# Shaping a nanobody interface against PemK

An asparagine in a target loop marks this site, accepting or donating hydrogen bonds to each of the starting nanobody's CDRs. The target is the growth inhibitor PemK from Arcobacteraceae, possibly just one domain of it, and the binder is a 124-residue VHH.

Target sequence: MNILQYNIYTFNSENSEEMIYAVVLSPNEMNEVLKTVIVAPLCNQCDITPTTFLIDDITRVRLDQITTIEKINVDNYIAKINDSQIQKIKNTLDEMLIK

Starting nanobody: QVQLQESGGGLVQAGGSLRLSCATSTHISSLKAVAWFRQAPGKEREFVAVLTNILSVTDYANSVKNRFTISRDNAKNTVYLQMNSLKPEDTAVYYCAARNYYPRSYSEETFKNWGQGTQVTVSS

Co-folded model of the target and the binder:
Amino acid sequence: MNILQYNIYTFNSENSEEMIYAVVLSPNEMNEVLKTVIVAPLCNQCDITPTTFLIDDITRVRLDQITTIEKINVDNYIAKINDSQIQKIKNTLDEMLIK
Amino acid sequence: QVQLQESGGGLVQAGGSLRLSCATSTHISSLKAVAWFRQAPGKEREFVAVLTNILSVTDYANSVKNRFTISRDNAKNTVYLQMNSLKPEDTAVYYCAARNYYPRSYSEETFKNWGQGTQVTVSS
Repeated sequence: MNILQYNIYTFNSENSEEMIYAVVLSPNEMNEVLKTVIVAPLCNQCDITPTTFLIDDITRVRLDQITTIEKINVDNYIAKINDSQIQKIKNTLDEMLIK
Repeated sequence: QVQLQESGGGLVQAGGSLRLSCATSTHISSLKAVAWFRQAPGKEREFVAVLTNILSVTDYANSVKNRFTISRDNAKNTVYLQMNSLKPEDTAVYYCAARNYYPRSYSEETFKNWGQGTQVTVSS
């Protein structure tokens, strides 16, 4: 499976009954060559903060919890986020990490 | 404990439609997946549909695909099962069930909270 930036996938976790939902942040050039991808996890119960915000009516992205996951753990493609959501992610990362 | 209450069952003729409701006692975002199962007399309970409360991802048993639609209304803390093009084979008690993690498997043993069920009867 090709793993693409700003697509949402499920990933296997240590808990075999639970899946991790995450949006891929790493660029496709890295995604093609490295064994890992950089992701931000999704949640439905975490607090809204300047770095954790809604991407739909219930789903939140946690940009303060960016992590790496091995590509072998990817399970399924779920969705692609829209341009408005991408721009909000970019703006937030710029404020958090680049300034 | 989360309490689940089904409603909307009844008698309907083949080809008809029903909408089942599953009301939850807590905010729906506290549940990570809500599913519908059904059990016909003398048969084991079987998976019908699931909605994950992240991106509203849905999945369906093959026997109901394109006829049934699972959805939610967050303001009402309610999950729905819209059942169209009903067949006598759809006759069963329908249960809603919930769990607090995102499912890899839709096996009934992975769901911790269950409603009491609502009867759906489809006559020919």

Numbering runs sequentially along each chain and follows no antibody scheme. All structures and effects described here came from computation, not from experiment.

The asparagine is target N44. Initially, CDR1 lay along target N44, Q45 and I58, while CDR2 rested on a largely hydrophobic surface including I8, Y21, L42, C43 and T59. CDR3 met the target between N12 and Y21, and the framework reached target D57. Each round altered the working design, meaning the best one so far, and was compared with it. Replacements always refer to the nanobody.

## CDR1 and CDR3 around target N44

Round 1 made the replacement K32N in CDR1, where the lysine only grazed target N44 and Q45. It was predicted to be deleterious, and the lysine stayed. The variant could not be placed reliably on PemK. Such light contacts hardly explain that, though the lysine's reach or positive charge may have mattered.

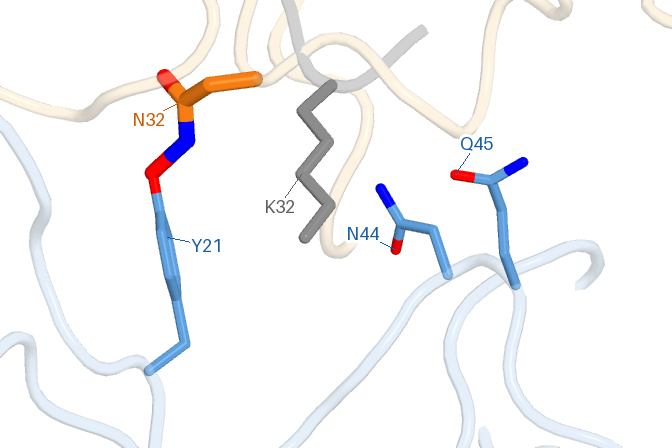
K32N beside target Y21, N44 and Q45, with the old side chain in gray, the new one in orange and target residues in blue. These views use one predicted model apiece and draw its polar contacts as dashes; the description keeps to bonds found in a majority of the models.

Round 2 tried L31S, also in CDR1. The leucine's contribution was a hydrogen bond from its backbone to target N44. Computed binding stayed about level, and the working design was left as it was. Serine made the same bond, as one might expect of a contact that needs only the main chain.

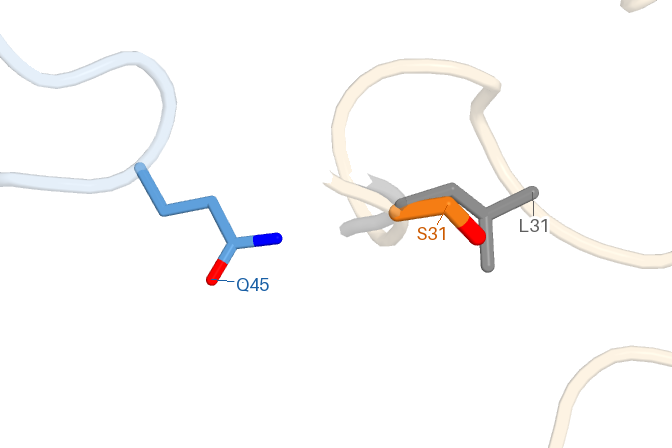
L31S shown with target Q45.

In round 3, Y102F and P103D went into CDR3 together. The tyrosine had paired backbones with target M19, leaned against Y21 and hydrogen-bonded to N44, while the proline just brushed target E17 and M19. The modelled interaction got weaker, so neither was kept. No dependable binding geometry emerged. Losing the tyrosine hydroxyl could have hurt, as could placing an acid near target E17, but the pair cannot separate those explanations.

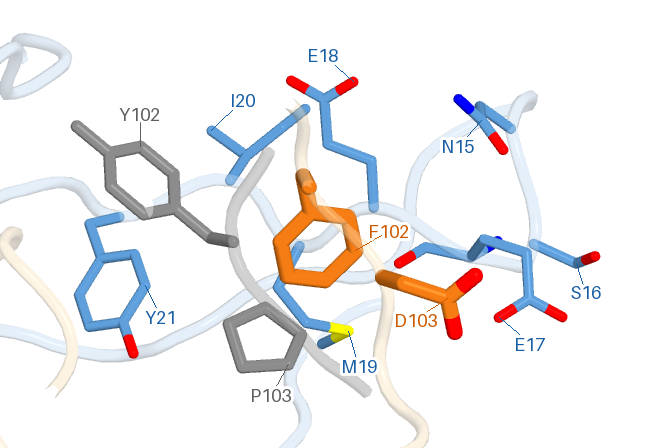
Y102F and P103D laid onto the earlier design's pose, with target residues N15 through Y21.

Round 4 returned to CDR1 with S29T. The serine touched target I58, and its backbone hydrogen-bonded to target N44. This replacement was predicted to be helpful and entered the working design. Threonine kept the same partners, so the contacts give no clear reason. Its extra methyl group may have fitted the isoleucine more snugly, or its branching may have steadied the loop.

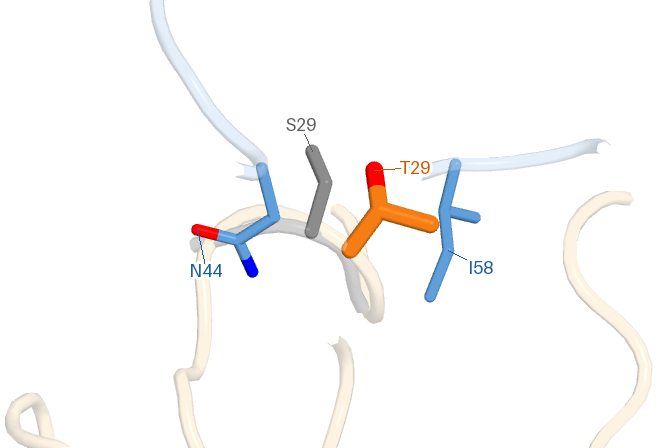
S29T next to target N44 and I58.

## The CDR3 arginine

Round 5 tested R104Q. The arginine hydrogen-bonded to target N12 and the S16 backbone, paired its own backbone with that of E17, and lay against M19. Computed binding went down sharply, and the replacement was dropped. The variant's position on the target was uncertain. Glutamine can form hydrogen bonds but is shorter and uncharged, which plausibly matters near the acidic target residues E17, E18 and D75.

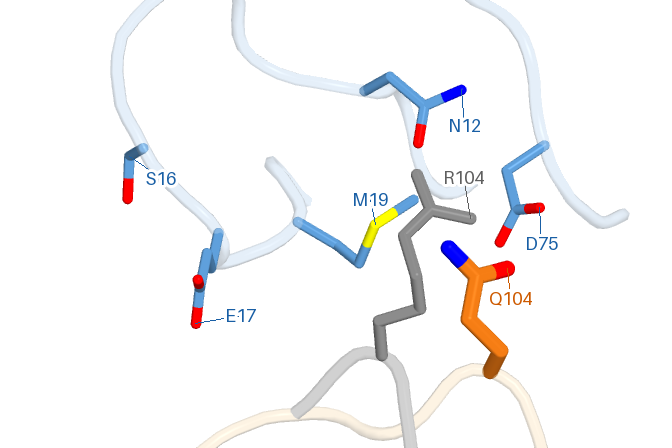
R104Q among target N12, S16, E17, M19 and D75.

Round 6 put R104K in the same place, again removing the arginine that engaged target N12, S16, E17 and M19. The change was predicted to be neutral, and arginine remained in the working design. Lysine kept the contact with M19 but none of the hydrogen bonds. Taken with the glutamine result, this suggests that a long, positively charged side chain mattered more than those particular bonds.

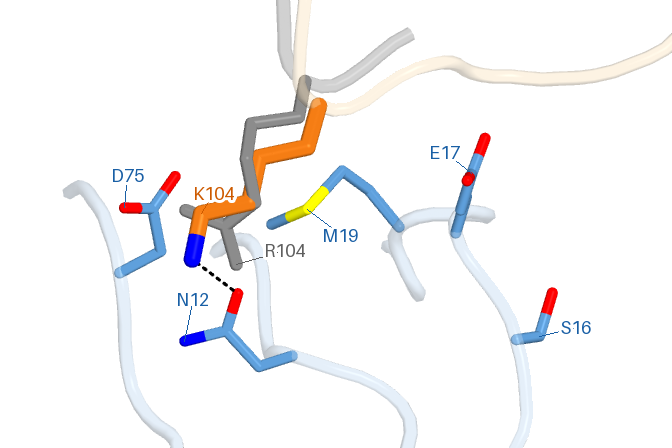
R104K with target N12, S16, E17, M19 and D75.

## CDR2 and the CDR3 edge

Round 7 introduced T52S in CDR2, at a threonine that made only glancing contact with target Y21. It was predicted to be harmful and was not adopted. The resulting complex could not be modelled with confidence. So faint a contact says little about why, but the threonine's methyl group may have helped support the loop's shape.

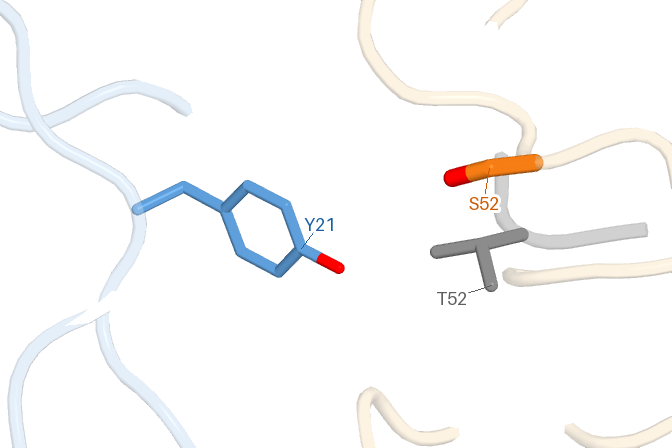
T52S near target Y21.

For round 8 the replacement was S56G, at a CDR2 serine on the fringe of target D57. The modelled interaction weakened, and serine was retained. Glycine sat marginally against target D56 instead, and nanobody K32 gained a hydrogen bond to target Q45. These shifts do not account for the decline. One possibility is that glycine made CDR2 too flexible.

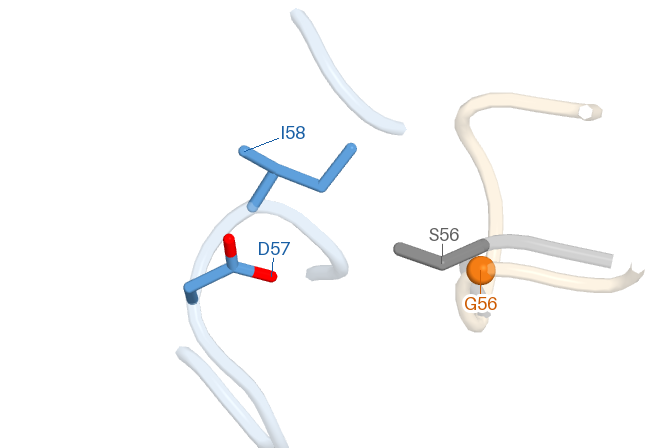
S56G alongside target D57 and I58.

Round 9 went back to CDR3 with R104L, replacing the arginine that bonded to target N12, S16 and E17 and rested on M19. This was predicted to be strongly deleterious, and it was discarded. No trustworthy placement was found. Leucine could in principle cover a methionine, but it lacks the charge and reach that arginine and lysine share, so hydrophobic contact alone was apparently insufficient.

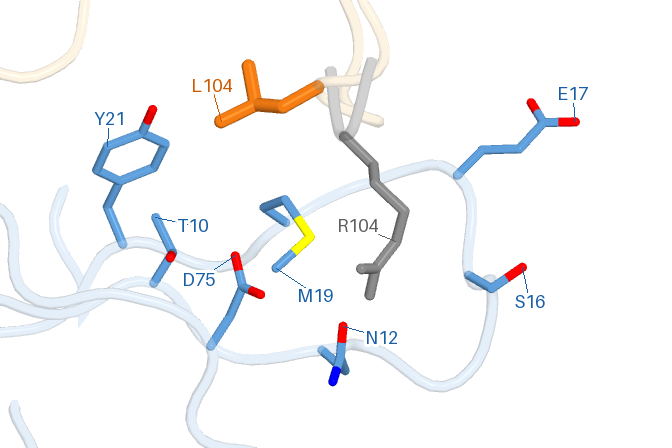
R104L superimposed on the earlier design's pose, with target T10, N12, S16, E17, M19, Y21 and D75.

Round 10 brought N53L to CDR2. The asparagine lay against target I58 and used its backbone to hydrogen-bond to target N44. Computed binding went up, and the leucine joined T29 in the working design. The backbone bond survived, and nanobody T29 gained a backbone hydrogen bond to target Q45. Leucine would seem a natural neighbour for I58, yet it made no clear contact with it in this model. The benefit may instead have come from a small adjustment of the adjoining loops.

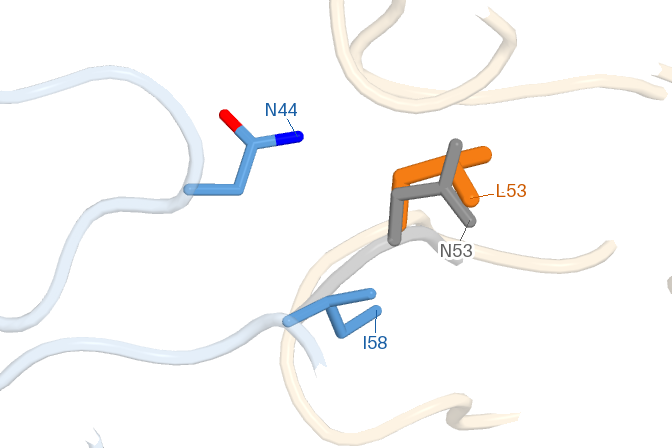
N53L beside target N44 and I58.

Round 11 combined V57W in CDR2 with R104L in CDR3. The valine only skimmed target Y21 and I78, whereas the arginine hydrogen-bonded to target N12 and the S16 backbone and lay against S16 and M19. The modelled interaction became much weaker, and both replacements were set aside. The binding mode was left unresolved. Because R104L had already caused a large predicted loss by itself, this round says little about tryptophan at position 57.

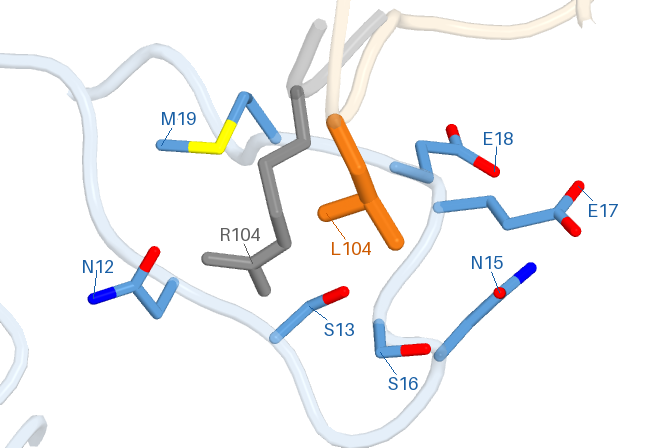
R104L laid onto the earlier design's pose, with target N12, S13 and N15 through M19.

## CDR1 and CDR3 along target N12 to Y21 and N44 to Q45

Round 12 examined Y102R, at the tyrosine that paired backbones with target M19, sat against Y21 and hydrogen-bonded to N44. It was predicted to be very harmful, so the tyrosine stayed. The variant had no convincing arrangement on PemK. A flexible, charged side chain was probably a poor substitute for a flat ring beside target Y21, even though positive charge seemed to suit nearby position 104.

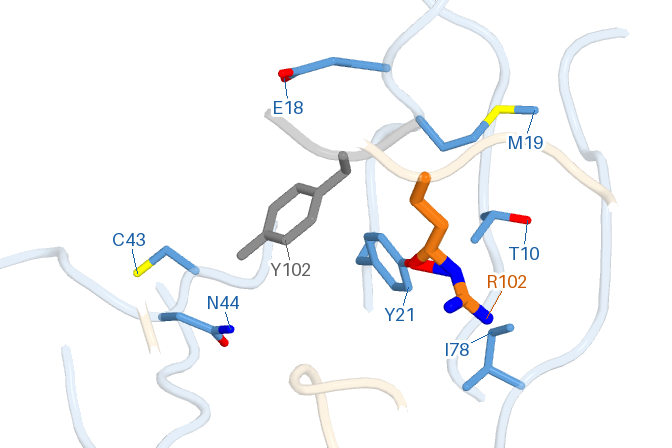
Y102R surrounded by target T10, E18, M19, Y21, C43, N44 and I78.

Round 13 repeated L31S, now in a design carrying T29 and L53. The leucine still made its backbone hydrogen bond to target N44. The modelled interaction got stronger, and the serine was carried forward. That bond persisted, while nanobody T52 settled against target Y21 and nanobody Y102 gained a hydrogen bond to the N44 backbone. The smaller residue may have let the neighbouring loops seat more closely. Since the same replacement was neutral in round 2, its value appeared to depend on the surrounding sequence.

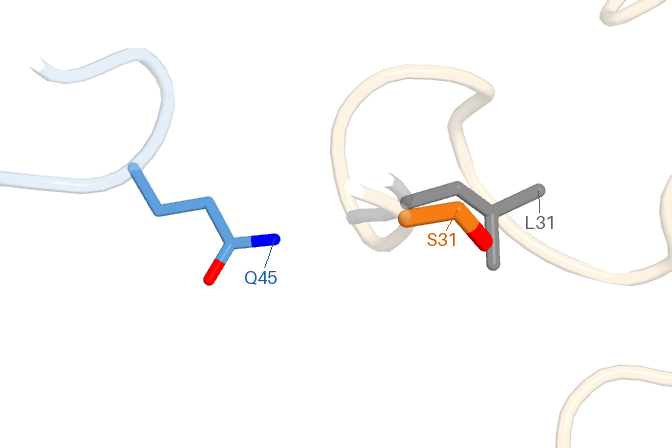
L31S in the design carrying T29 and L53, shown with target Q45.

In round 14 the replacement was R104Y. Here the arginine hydrogen-bonded to target N12 and the backbones of S16, E17 and E18, and lay along S16, E17 and M19. Computed binding fell steeply, and arginine was kept. The variant's placement was unreliable. Tyrosine offers size and a hydrogen-bonding group but no charge, which again pointed to a preference for a flexible cation.

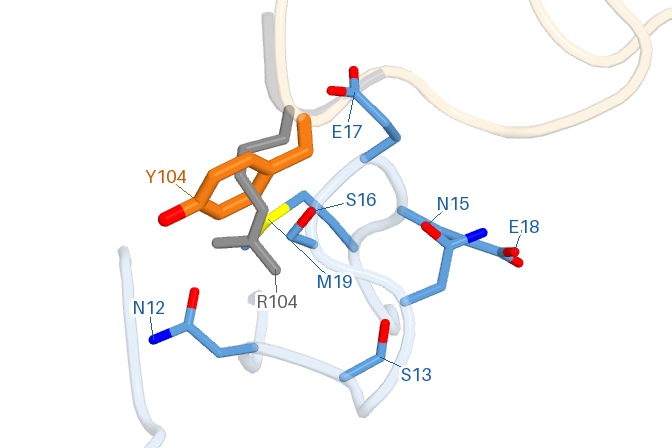
R104Y overlaid on the earlier design's pose, with target N12, S13 and N15 through M19.

Round 15 reversed a CDR1 charge with K32E, at a lysine that by then rested against target Q45. The replacement was predicted to be deleterious and was not retained. Glutamate did hydrogen-bond to Q45, but the backbone bonds from nanobody T29 to target Q45 and from nanobody L53 to target N44 disappeared. The new bond seems to have come at its neighbours' expense. As with K32N, the loss of length or positive charge may have been the underlying cause.

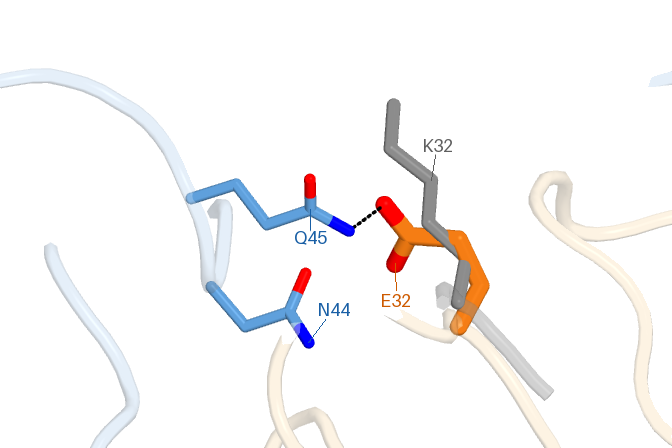
K32E next to target N44 and Q45.

## The hydrophobic surface under CDR2

Round 16 tried I54W, at an isoleucine nestled among target Y21, L42, C43 and T59. A large drop in computed binding followed, and the working design was unchanged. The variant could not be positioned with any certainty. Isoleucine probably filled this recess well already, leaving too little room for a rigid indole ring.

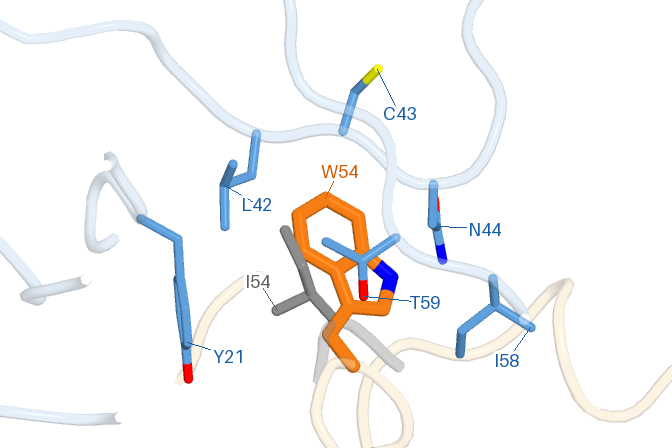
I54W amid target Y21, L42, C43, N44, I58 and T59.

Round 17 paired L55F in CDR2 with R104S in CDR3. The leucine contacted target I8, L42 and T59, with a backbone hydrogen bond to T59, and the arginine engaged target N12 and the stretch from S16 to M19. Together the replacements were predicted to be highly deleterious, and neither was kept. No credible docking arrangement resulted. Serine fits the pattern of uncharged residues faring badly at 104, so the phenylalanine's own effect remains unknown.

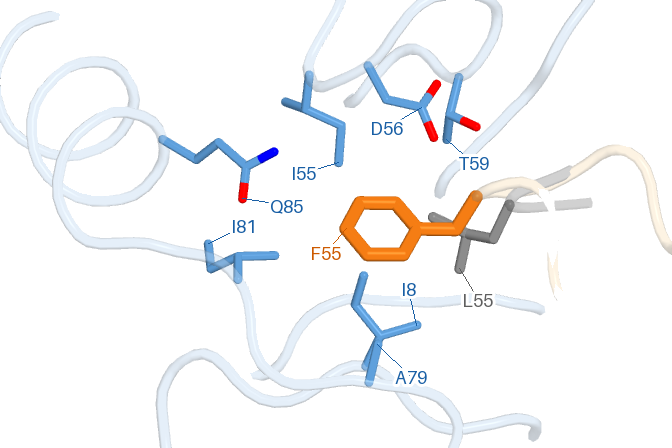
L55F with target I8, I55, D56, T59, A79, I81 and Q85.

Round 18 made V57L in CDR2 and P103N in CDR3. The valine had only marginal contact with target Y21 and I78, as did the proline with target E17 and M19. The pair was predicted to be beneficial, and both entered the working design. Leucine now sat firmly against Y21 and I78, and asparagine hydrogen-bonded to the E17 backbone. Nanobody T29 and K32 gained contacts with target N44, and nanobody Y102 closed onto target M19. Meanwhile, nanobody T29 and S30 lost their backbone bonds to target Q45, and nanobody T52 eased away from target Y21. Longer hydrophobic reach and a new polar contact are both plausible contributors, but neither replacement was tested alone.

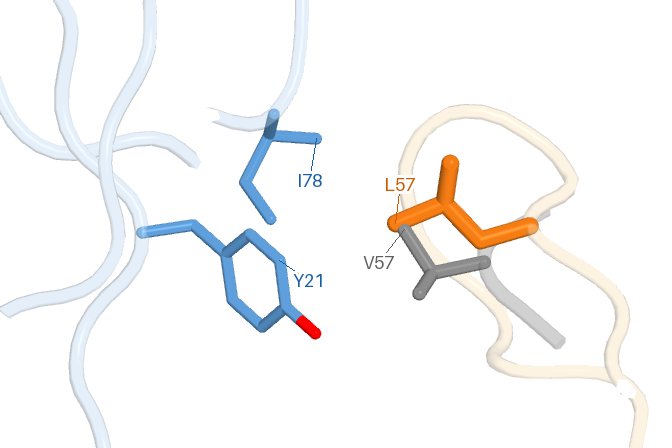
V57L beside target Y21 and I78.

## What PemK wants from a binder

The best design overall carried S29T, L31S, N53L, V57L and P103N. Its modelled interaction was far stronger than that of the starting nanobody, and its interface was predicted with confidence.

Final nanobody: QVQLQESGGGLVQAGGSLRLSCATSTHITSSKAVAWFRQAPGKEREFVAVLTLILSLTDYANSVKNRFTISRDNAKNTVYLQMNSLKPEDTAVYYCAARNYYNRSYSEETFKNWGQGTQVTVSS

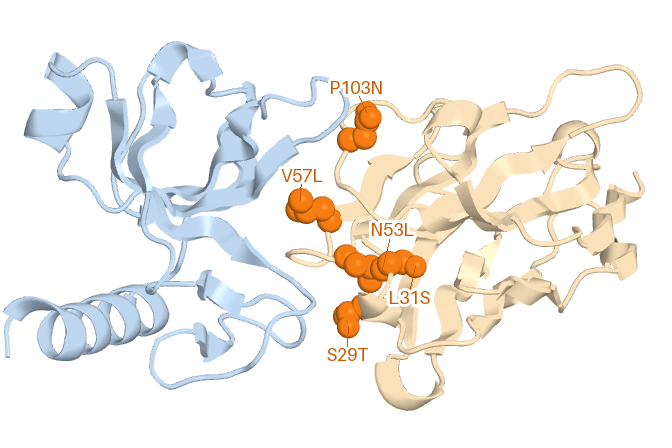
The whole final complex, with the target in pale blue, the binder in pale orange and the side chains that differ from the start as orange spheres.

The predictions favor keeping target N44 surrounded. In the final model, nanobody T29, S31 and L53 bonded to it through their backbones, and K32 also hydrogen-bonded to it. Threonine was preferred at 29, leucine at 53 and lysine at 32, with serine helping at 31 in the later background.

Across CDR2, they favor medium-sized aliphatic side chains: I54 in the recess formed by target Y21, L42, C43 and T59, L55 against target I8 and T59, and L57 against target Y21 and I78. Nanobody T52 and S56 were worth keeping despite their light contacts. Framework R72 and N74 held target D57 through a salt bridge and a hydrogen bond, although neither was varied.

In CDR3, they favor tyrosine at 102, against target M19 and Y21, and a long cation at 104. The final R104 reached target N12 and M19 and formed a salt bridge with D75, and lysine was its only tolerated substitute among those tried. The untested Y101 covered target E17 and E18, while N103, supported only jointly with L57, bonded to the E17 backbone.

The predictions argue most strongly against an uncharged residue at 104, arginine at 102 and tryptophan at 54. They also disfavor asparagine or glutamate at 32, and trimming the side chains at 52 and 56.